An exposed phenylalanine sits on a strand of this target, beside a helical surface that mixes aliphatic and charged side chains. The target is a T6SS immunity protein Tdi1 C-terminal domain-containing protein from Saccharopolyspora, and its partner is a 93-residue minibinder. All structures and binding effects here are computed, and none has been measured.

Target sequence: MFEQFLDAYRLTATDGGQEVLDSVHPVLAPLFSQLGGSTFDDGLYRVHTPASAAVIDGFVVDAFPELDGRVACFGFDWLGQQWAIDTGSGSPGDPHVLLINPNTAEVSPFPIAFSRFHDEVFVDIKDLGERHLGEWAAEYPGQLPLAFDECVGNRIPIFAGGADSFENMSKQDVRVLWGTHSQILAQLR

Starting binder: MSLSDDQKKAIEEAFRKLGKEEIKKSPDLRLTATSEDGETLTLDAKRHRLLSLGGAYVYEIKITDPKTGETLDGFAPLNDDDDFTFHYDEPSN

The predicted pose of the binder on its target:
């Protein structure tokens, strides 16, 4: 399930211990038990813990009420975007994946079974994400590695008129980013 | 539904014929993939631009057999060399 992913992505930090998994969706248990709290490529990708996922799931549902009862986040990128399963898509035992953007308010379906996502899709798109992070890090040297809870998010959300530029980005806590942007989005409804 | 190797080749050839101008013009595409035996599939593709991937394009694809109405989901990121990679959500063995 993760062999090709672990060959392509470099583990750079591990935060926290193993957590009780009895409250997570069964399809996510192998990921969380094996890789929960891991940081890859200096913050390009983080695998949630059950605790960190639960907090972010709450903000995702606040921002996107139509996802209530359907979404479970499992990882996030350097921009604070969430990778999640959508339990209303694919097969019940192997749902499809979503990418959820707190800066643009976009929900992008990745209609591939979760069990195949990391080894097949995520390895193929690594170089694109790595290039984007590398461009930011070259402009703002000395900012990597990102701590587990850190991301680089828009100061003014793009959905609220913020510029798509590095100047409109700042390193911040992923829970602060999501909490702030979900509140703004909920107010604009 | 499952796809034969010839059907996958036809789908991939249909996407690889897209030029940069056609990719830029429309976020939604309808294509036809015709295999060597003349069998056709309808491809409905939606383009996503992903900021975490440097603005890279990714196509969400719905593949339809017009004879049966059966569908299959697919996914095709476009890499830096203008090459697609393809992923088909086929049932597990």
């Amino acid at each position: 399930m993760f062999e090709q992913f672990l060959d392509a992505y470099r583990l750079t930090a591990t935060d926290g211990g193993q957590e009780v998994l009895d409250s997570v969706h069964p399809v996510l248990a192998p990921l969380f038990s094996q890789l929960g709290g891991s940081t890859f490529d200096d913050g390009l990708y983080r695998v949630h813990t059950p605790a960190s996922a639960a907090v972010i799931d709450g903000f995702v549902v606040d921002a996107f009420p139509e996802l209530d009862g359907r979404v479970a986040c499992f990882g996030f990128d350097w921009l604070g975007q969430q990778w999640a399963i959508d339990t209303g898509s694919g097969s019940p035992g192997d749902p499809h994946v979503l990418l959820i953007n707190p800066n643009t308010a976009e929900v992008s379906p990745f209609p591939i079974a979760f069990s195949r996502f990391h080894d097949e899709v995520f390895v193929d798109i690594k170089d694109l994400g790595e290039r984007h992070l590398g461009e930011w890090a070259a402009e703002y040297p000395g900012q990597l590695p990102l701590a587990f809870d850190e991301c680089v998010g828009n100061r003014i959300p793009i959905f609220a008129g913020g510029a798509d530029s590095f100047e409109n980005m700042s390193k911040q806590d992923v829970r602060v980013l999501w909490g702030t942007h979900s509140q703004i989005l909920a107010q604009l409804r | 539904m499952s796809l034969s190797d010839d059907q996958k080749k036809a789908i991939e050839e249909a996407f690889r014929k897209l030029g940069k101008e056609e990719i830029k013009k429309s976020p939604d595409l309808r294509l036809t993939a015709t295999s060597e035996d003349g069998e056709t599939l309808t491809l409905d593709a939606k383009r996503h631009r992903l900021l975490s991937l440097g603005g890279a394009y990714v196509y969400e694809i719905k593949i339809t057999d017009p004879k049966t109405g059966e569908t299959l989901d697919g996914f095709a990121p476009l890499n830096d060399d203008d090459d697609f990679t393809f992923h088909y959500d086929e049932p597990s063995n």

In the starting model, binder Phe75 rests against that phenylalanine, target Phe110, along with Pro111, Ile112 and Val121. The binder loop from Leu50 to Ala56 reaches target Leu128 and His132, while the binder's tail runs past target His96, Arg116 and Asp124. Each variant is built on and compared with the best binder so far, the working design.

Glycine in place of Asp82 is predicted to be beneficial. Neither residue makes a lasting contact with the target, so contacts do not explain the gain, though glycine may let this loop turn more easily. The mutation enters the working design.

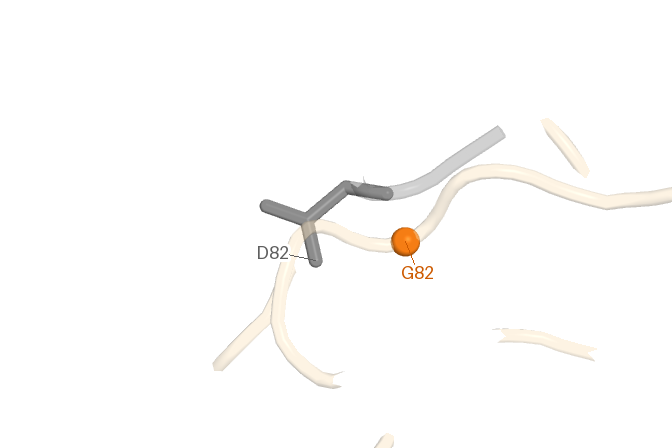
Glycine (orange) in place of Asp82 (gray), with the old binder laid onto the new pose and no target residue (blue in other close-ups) near enough to draw. Here and below, any dashes link polar atoms that lie close in one sampled model; the text goes by what most predictions agree on, which may be fewer bonds.

Tyrosine in place of Leu51, together with aspartate in place of Glu90, is predicted to be deleterious. Leu51 only grazes the target, whereas the tyrosine leans on target Leu79 and has a backbone hydrogen bond to His132. In the tail, however, position 90 loses its backbone hydrogen bond to target Arg116, and binder Asp89 leaves target Pro111. Those losses may outweigh the gains, but neither mutation can be blamed alone.

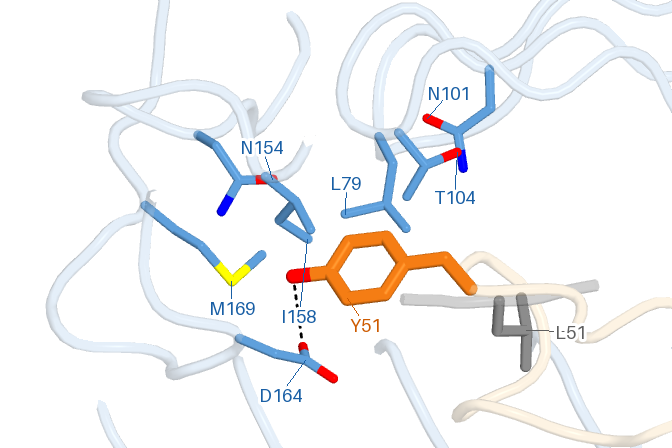
Tyrosine in place of Leu51, with target Leu79, Asn101, Thr104 and Asp164 among the residues drawn.

With phenylalanine in place of His48, the prediction is strongly deleterious. The histidine, on the binder's second strand, lies against target Ser108 and hydrogen-bonds to it. Phenylalanine has no polar ring atoms for that bond and keeps no steady hold on the target.

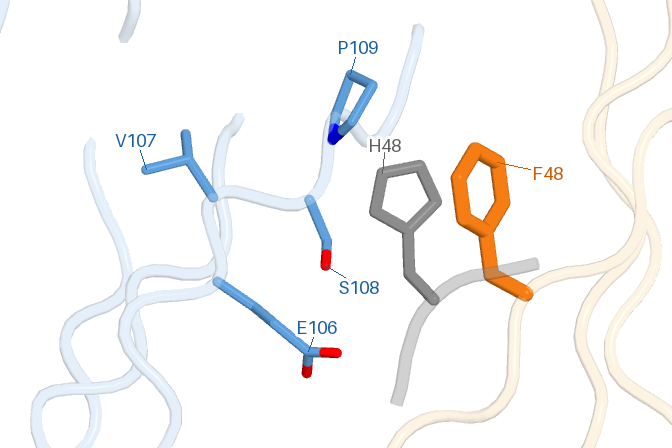
Phenylalanine in place of His48, beside target Glu106, Val107, Ser108 and Pro109.

Leucine in place of His87 is predicted to be deleterious. Both residues touch target Glu120 and Val121 from the binder's tail, and leucine adds Ile112, but it gives up the packing and hydrogen bond with target Asp124. The bond from the binder's Glu90 backbone to target Arg116 also goes. This partly acidic patch seems to suit a side chain that can both pack and donate a hydrogen bond.

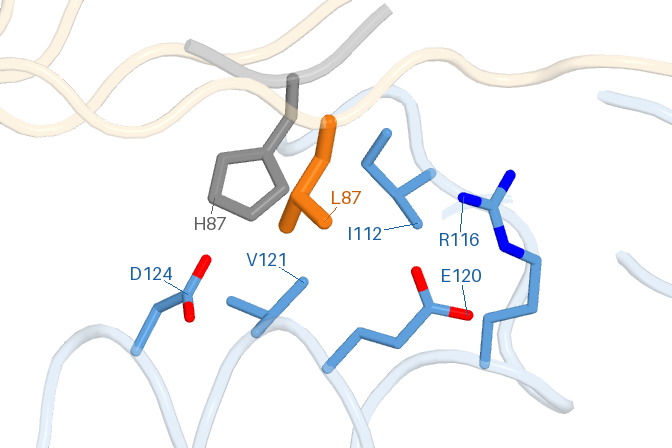
Leucine in place of His87, with target Ile112, Arg116, Glu120, Val121 and Asp124.

A variant combining methionine in place of Leu50 with leucine in place of Asp89 is predicted to be highly deleterious. Methionine keeps the contact with target Phe110, while Leu89 holds target Pro111 but loses the packing and hydrogen bond with His96. The binder shifts: its Ser52 picks up target Gln81, Leu99 and Asn101, its Asp73 and Phe75 leave target Pro111, and Phe75 also leaves target Ile112. Losing the His96 anchor is a plausible cause, although the pair does not isolate it.

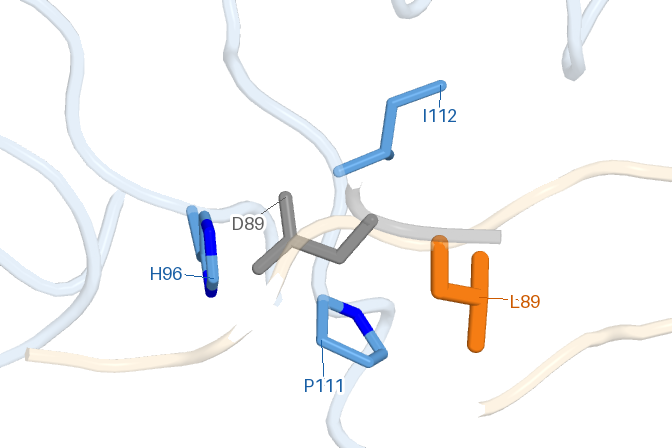
Leucine in place of Asp89, near target His96, Pro111 and Ile112.

Putting tyrosine in place of His48 has a deleterious predicted effect. The new ring still lies on target Ser108, but hydrogen-bonds to the backbone of Pro109 instead. Keeping a polar contact may be why it costs less than phenylalanine, while the smaller histidine appears to fit this strand better than either.

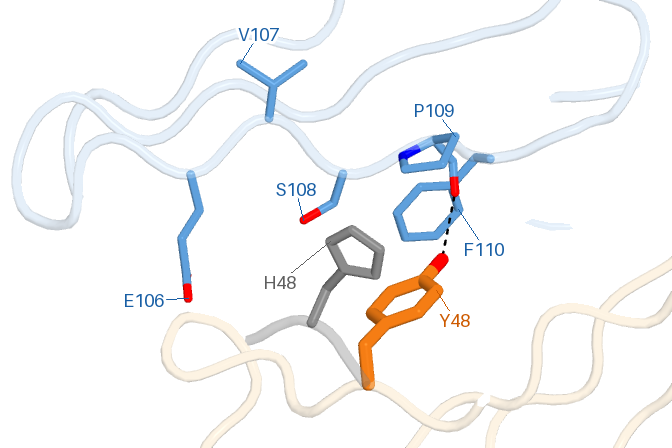
Tyrosine in place of His48, along the target stretch from Glu106 to Phe110.

Threonine in place of Asp28, paired with serine in place of Pro91, is predicted to be beneficial. Position 28 is on the first strand and 91 in the tail, and neither engages the target before or after. Binder Asp89 trades its packing on target Pro111 for a hydrogen bond between their backbones, while binder Leu50 and Thr85 ease off target Phe110 and Asp124, respectively. Removing proline might let the tail settle differently, but the credit cannot be divided. Both mutations are carried forward.

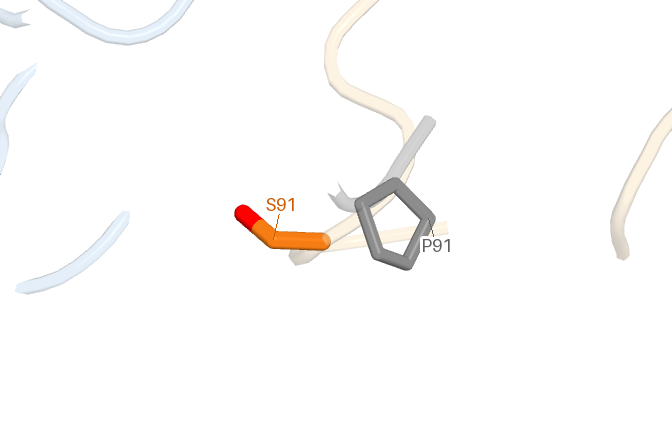
Serine in place of Pro91, with no target residue close enough to draw.

For serine in place of Gly55, the predicted effect is beneficial. The glycine backbone hydrogen-bonds to target Arg131, whereas serine sits against the neighbouring His132. A small side chain may both add contact with this helix and steady a flexible loop. Ser55 joins the working design.

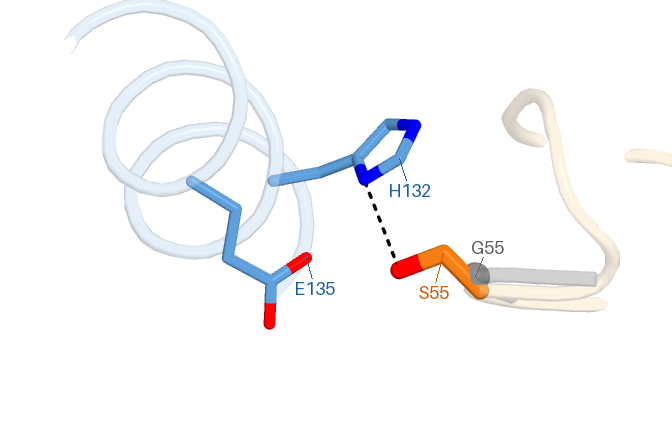
Serine in place of Gly55, with target His132 and Glu135.

Lysine in place of Ser52 is predicted to be strongly deleterious. It keeps the backbone hydrogen bond to target His132, lies along His132 and Met169, and forms a salt bridge with Asp164. Yet the serine's side-chain bond to His132 disappears, and binder Leu50, Ser55 and His87 lose target Trp83, His132 and Val121, respectively. Accommodating the long side chain probably disturbs more than the salt bridge repays.

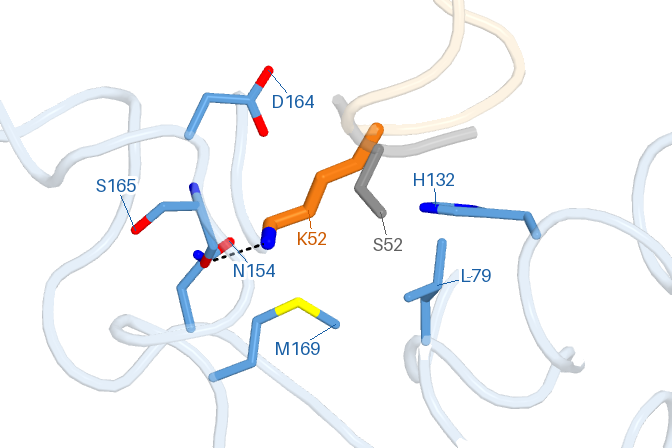
Lysine in place of Ser52, with target residues including His132, Asp164 and Met169.

Phenylalanine in place of Leu51 comes out as deleterious in the prediction. In the working design, this loop leucine nestles against target Leu128, Gly129 and His132. The ring keeps these and adds Leu79, but binder Arg49 loses target Thr104, suggesting that extra bulk displaces a neighbour.

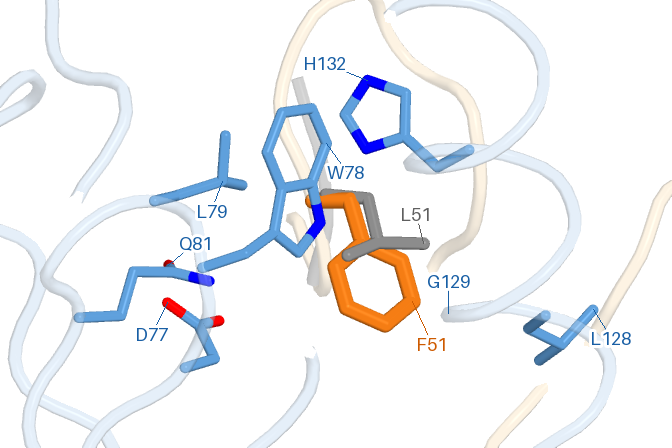
Phenylalanine in place of Leu51, with target residues including Leu79, Leu128, Gly129 and His132.

Alanine in place of Thr85 is predicted to be highly deleterious. Either residue only brushes target Asp124, so local contacts offer no explanation. The losses are in another loop, where binder Leu50 leaves target Trp83, and binder Ser52 and Ser55 loosen their hold on target His132. Threonine may support the binder's own shape.

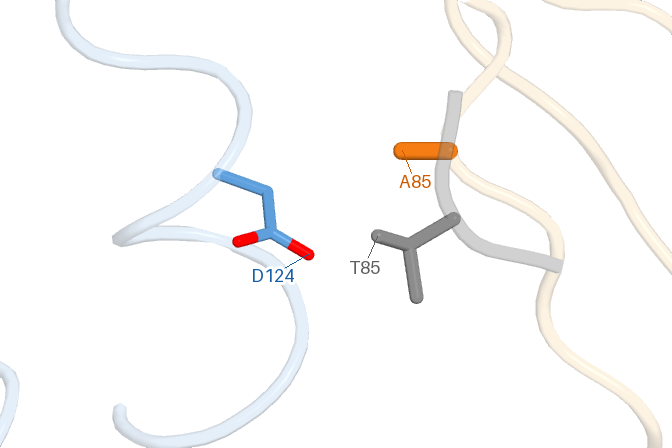
Alanine in place of Thr85, next to target Asp124.

A large deleterious effect is predicted for leucine in place of Glu90. The glutamate now only skims target Arg116, whereas leucine meets Ile112 and Glu120 and pairs its backbone with that of Ala113. The tail gains further hydrogen bonds, but binder Arg49 and Leu51 lose target Thr104 and Leu128, and binder Ser52 loses its backbone bond to target His132. Drawing the tail in may pull the other side of the interface away.

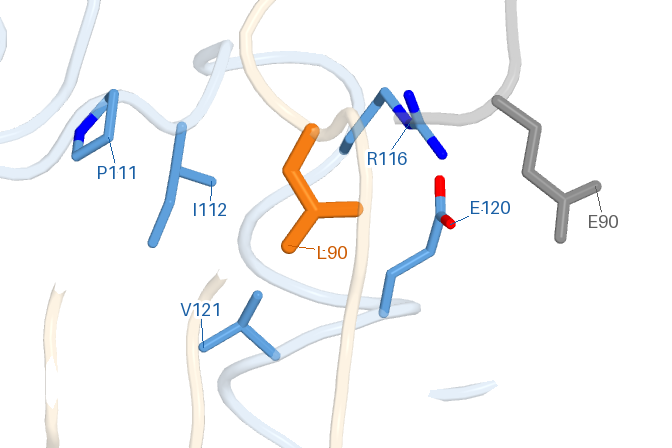
Leucine in place of Glu90, with the old binder laid onto the new pose, near target Ile112, Arg116 and Glu120.

Isoleucine in place of Pro77 is predicted to be strongly deleterious. Proline, on the fourth strand, sits against target Ile125, while isoleucine scarcely reaches Ile125 or Leu128. Binder Arg49, Leu50 and Leu51 all lose packing too, so the compact ring probably matters more than hydrophobicity alone.

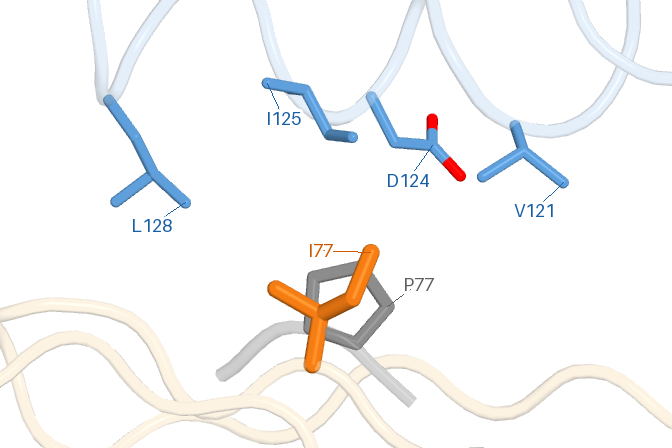
Isoleucine in place of Pro77, with target Val121, Asp124, Ile125 and Leu128.

The variant with isoleucine in place of Glu90 is predicted to be highly deleterious. The new side chain rests on target Ile112 and Arg116, and binder Asp81 gains a salt bridge with target Arg131. However, binder Arg49, Leu50 and Ser52 lose contacts with target Thr104, Trp83 and His132, respectively. As with leucine, a hydrophobic grip here seems to come at the distant loop's expense.

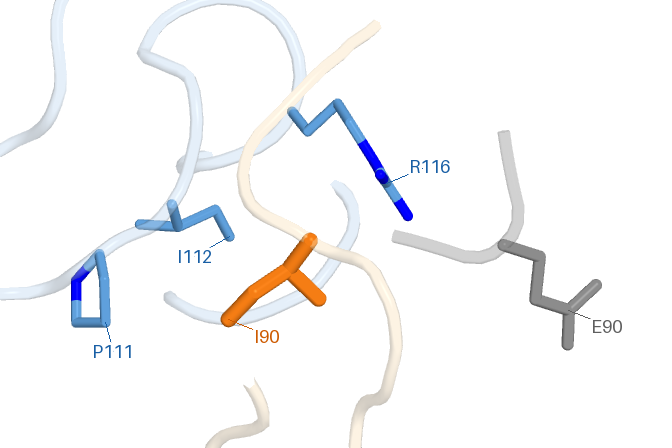
Isoleucine in place of Glu90, beside target Pro111, Ile112 and Arg116.

Glutamate in place of Ala56 plus glutamine in place of Asn79 gives a strongly deleterious prediction. Both original loop residues touch target Leu128. Their replacements turn to polar partners, Glu56 forming a salt bridge with target Arg131 and Gln79 a hydrogen bond with target Asp124. Binder Ser52 also loses its bonds to target His132, and binder Leu50 leaves target Trp83. Uncovering the hydrophobic Leu128 may be part of the cost, though each mutation's share is unknown.

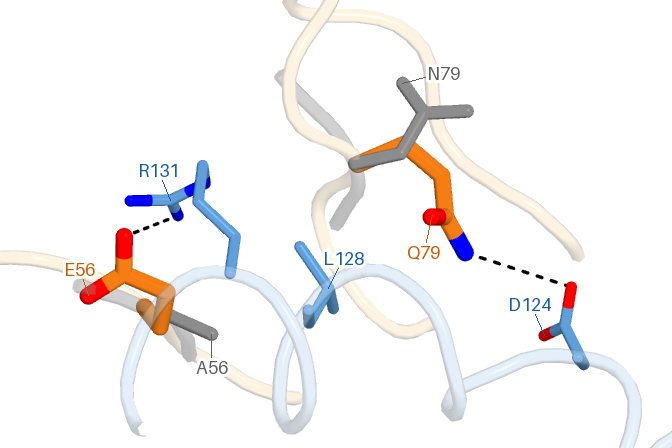
Glutamate in place of Ala56 and glutamine in place of Asn79, with target Asp124, Leu128 and Arg131.

Isoleucine in place of Glu60 is predicted to be neutral. This third-strand position moves its contact from target Pro109 to Pro111. Binder Glu90 regains its backbone bond to target Arg116, while binder Leu51 loses target Gly129. The exchange looks even, and the working design keeps glutamate.

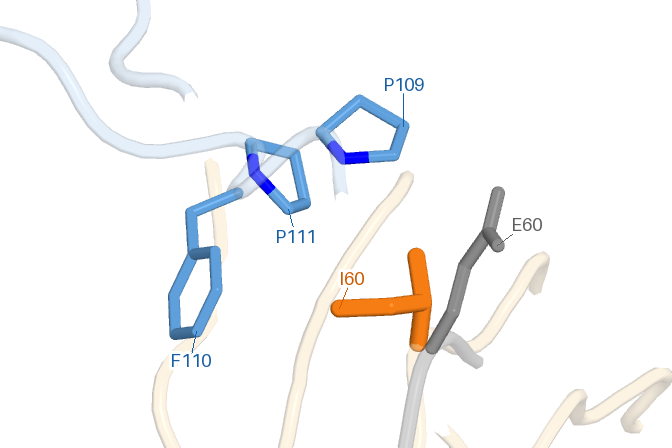
Isoleucine in place of Glu60, with target Pro109, Phe110 and Pro111.

With leucine in place of Glu60, the predicted effect is strongly deleterious. Leucine touches target Pro109 just as glutamate does, and binder Leu51 loses target Gly129. Since the neutral isoleucine variant shares that loss, the contacts do not account for the penalty.

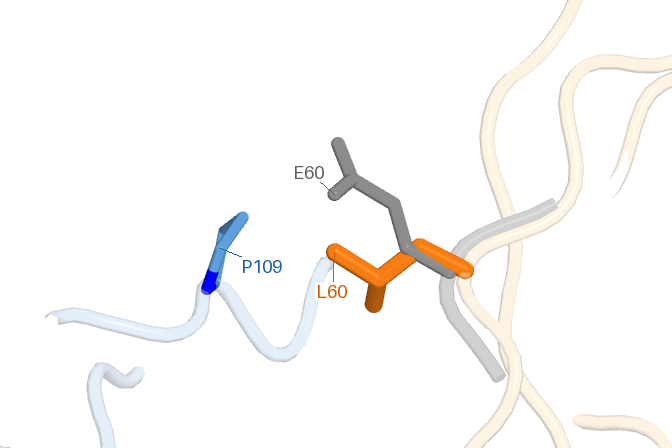
Leucine in place of Glu60, next to target Pro109.

The best design overall carries threonine in place of Asp28, serine in place of Gly55, glycine in place of Asp82 and serine in place of Pro91. It is predicted to be far better than the start, and its interface is modelled with confidence.

Final binder: MSLSDDQKKAIEEAFRKLGKEEIKKSPTLRLTATSEDGETLTLDAKRHRLLSLGSAYVYEIKITDPKTGETLDGFAPLNDDGDFTFHYDESSN

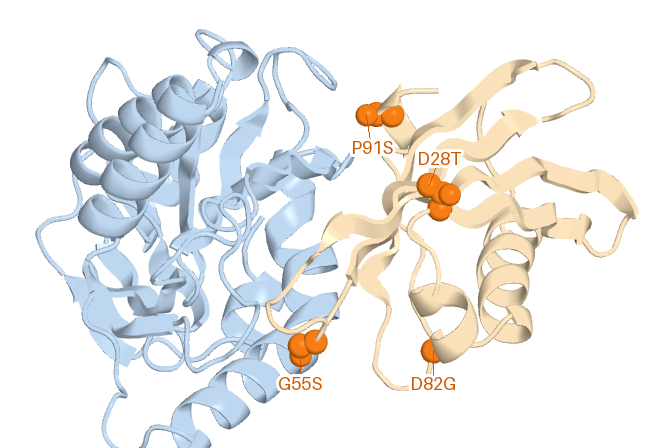
The final complex, with the target pale blue, the binder pale orange and side chains that differ from the start as orange spheres.

For this target, the predictions favor a hydrophobic centre with compact polar residues around it. At the centre, the binder's aromatic Phe75 covers target Phe110, Pro111, Ile112 and Val121, helped by binder Val58, though neither position is varied here. Binder Pro77 fits target Ile125, and binder Leu51, Ala56 and Asn79 cover target Leu128. Around these, the favored hydrogen bonds join binder His48 to target Ser108, binder Ser52 to target His132, binder His87 to target Asp124, and binder Asp89 to target His96. A small serine at binder position 55 adds packing, and binder Arg49 and Asp80 supply charges opposite target Asp164 and Arg131.

The predictions also favor attention to binder positions with little or no target contact, such as Gly82 and Thr85. They argue against swapping either interface histidine for a nonpolar residue, enlarging positions 51 and 52, replacing Pro77 with isoleucine, or putting leucine at 60 or a branched hydrophobic residue at 90. Above all, they disfavor new contacts that come with a looser fit of the binder segment from Arg49 to Ala56.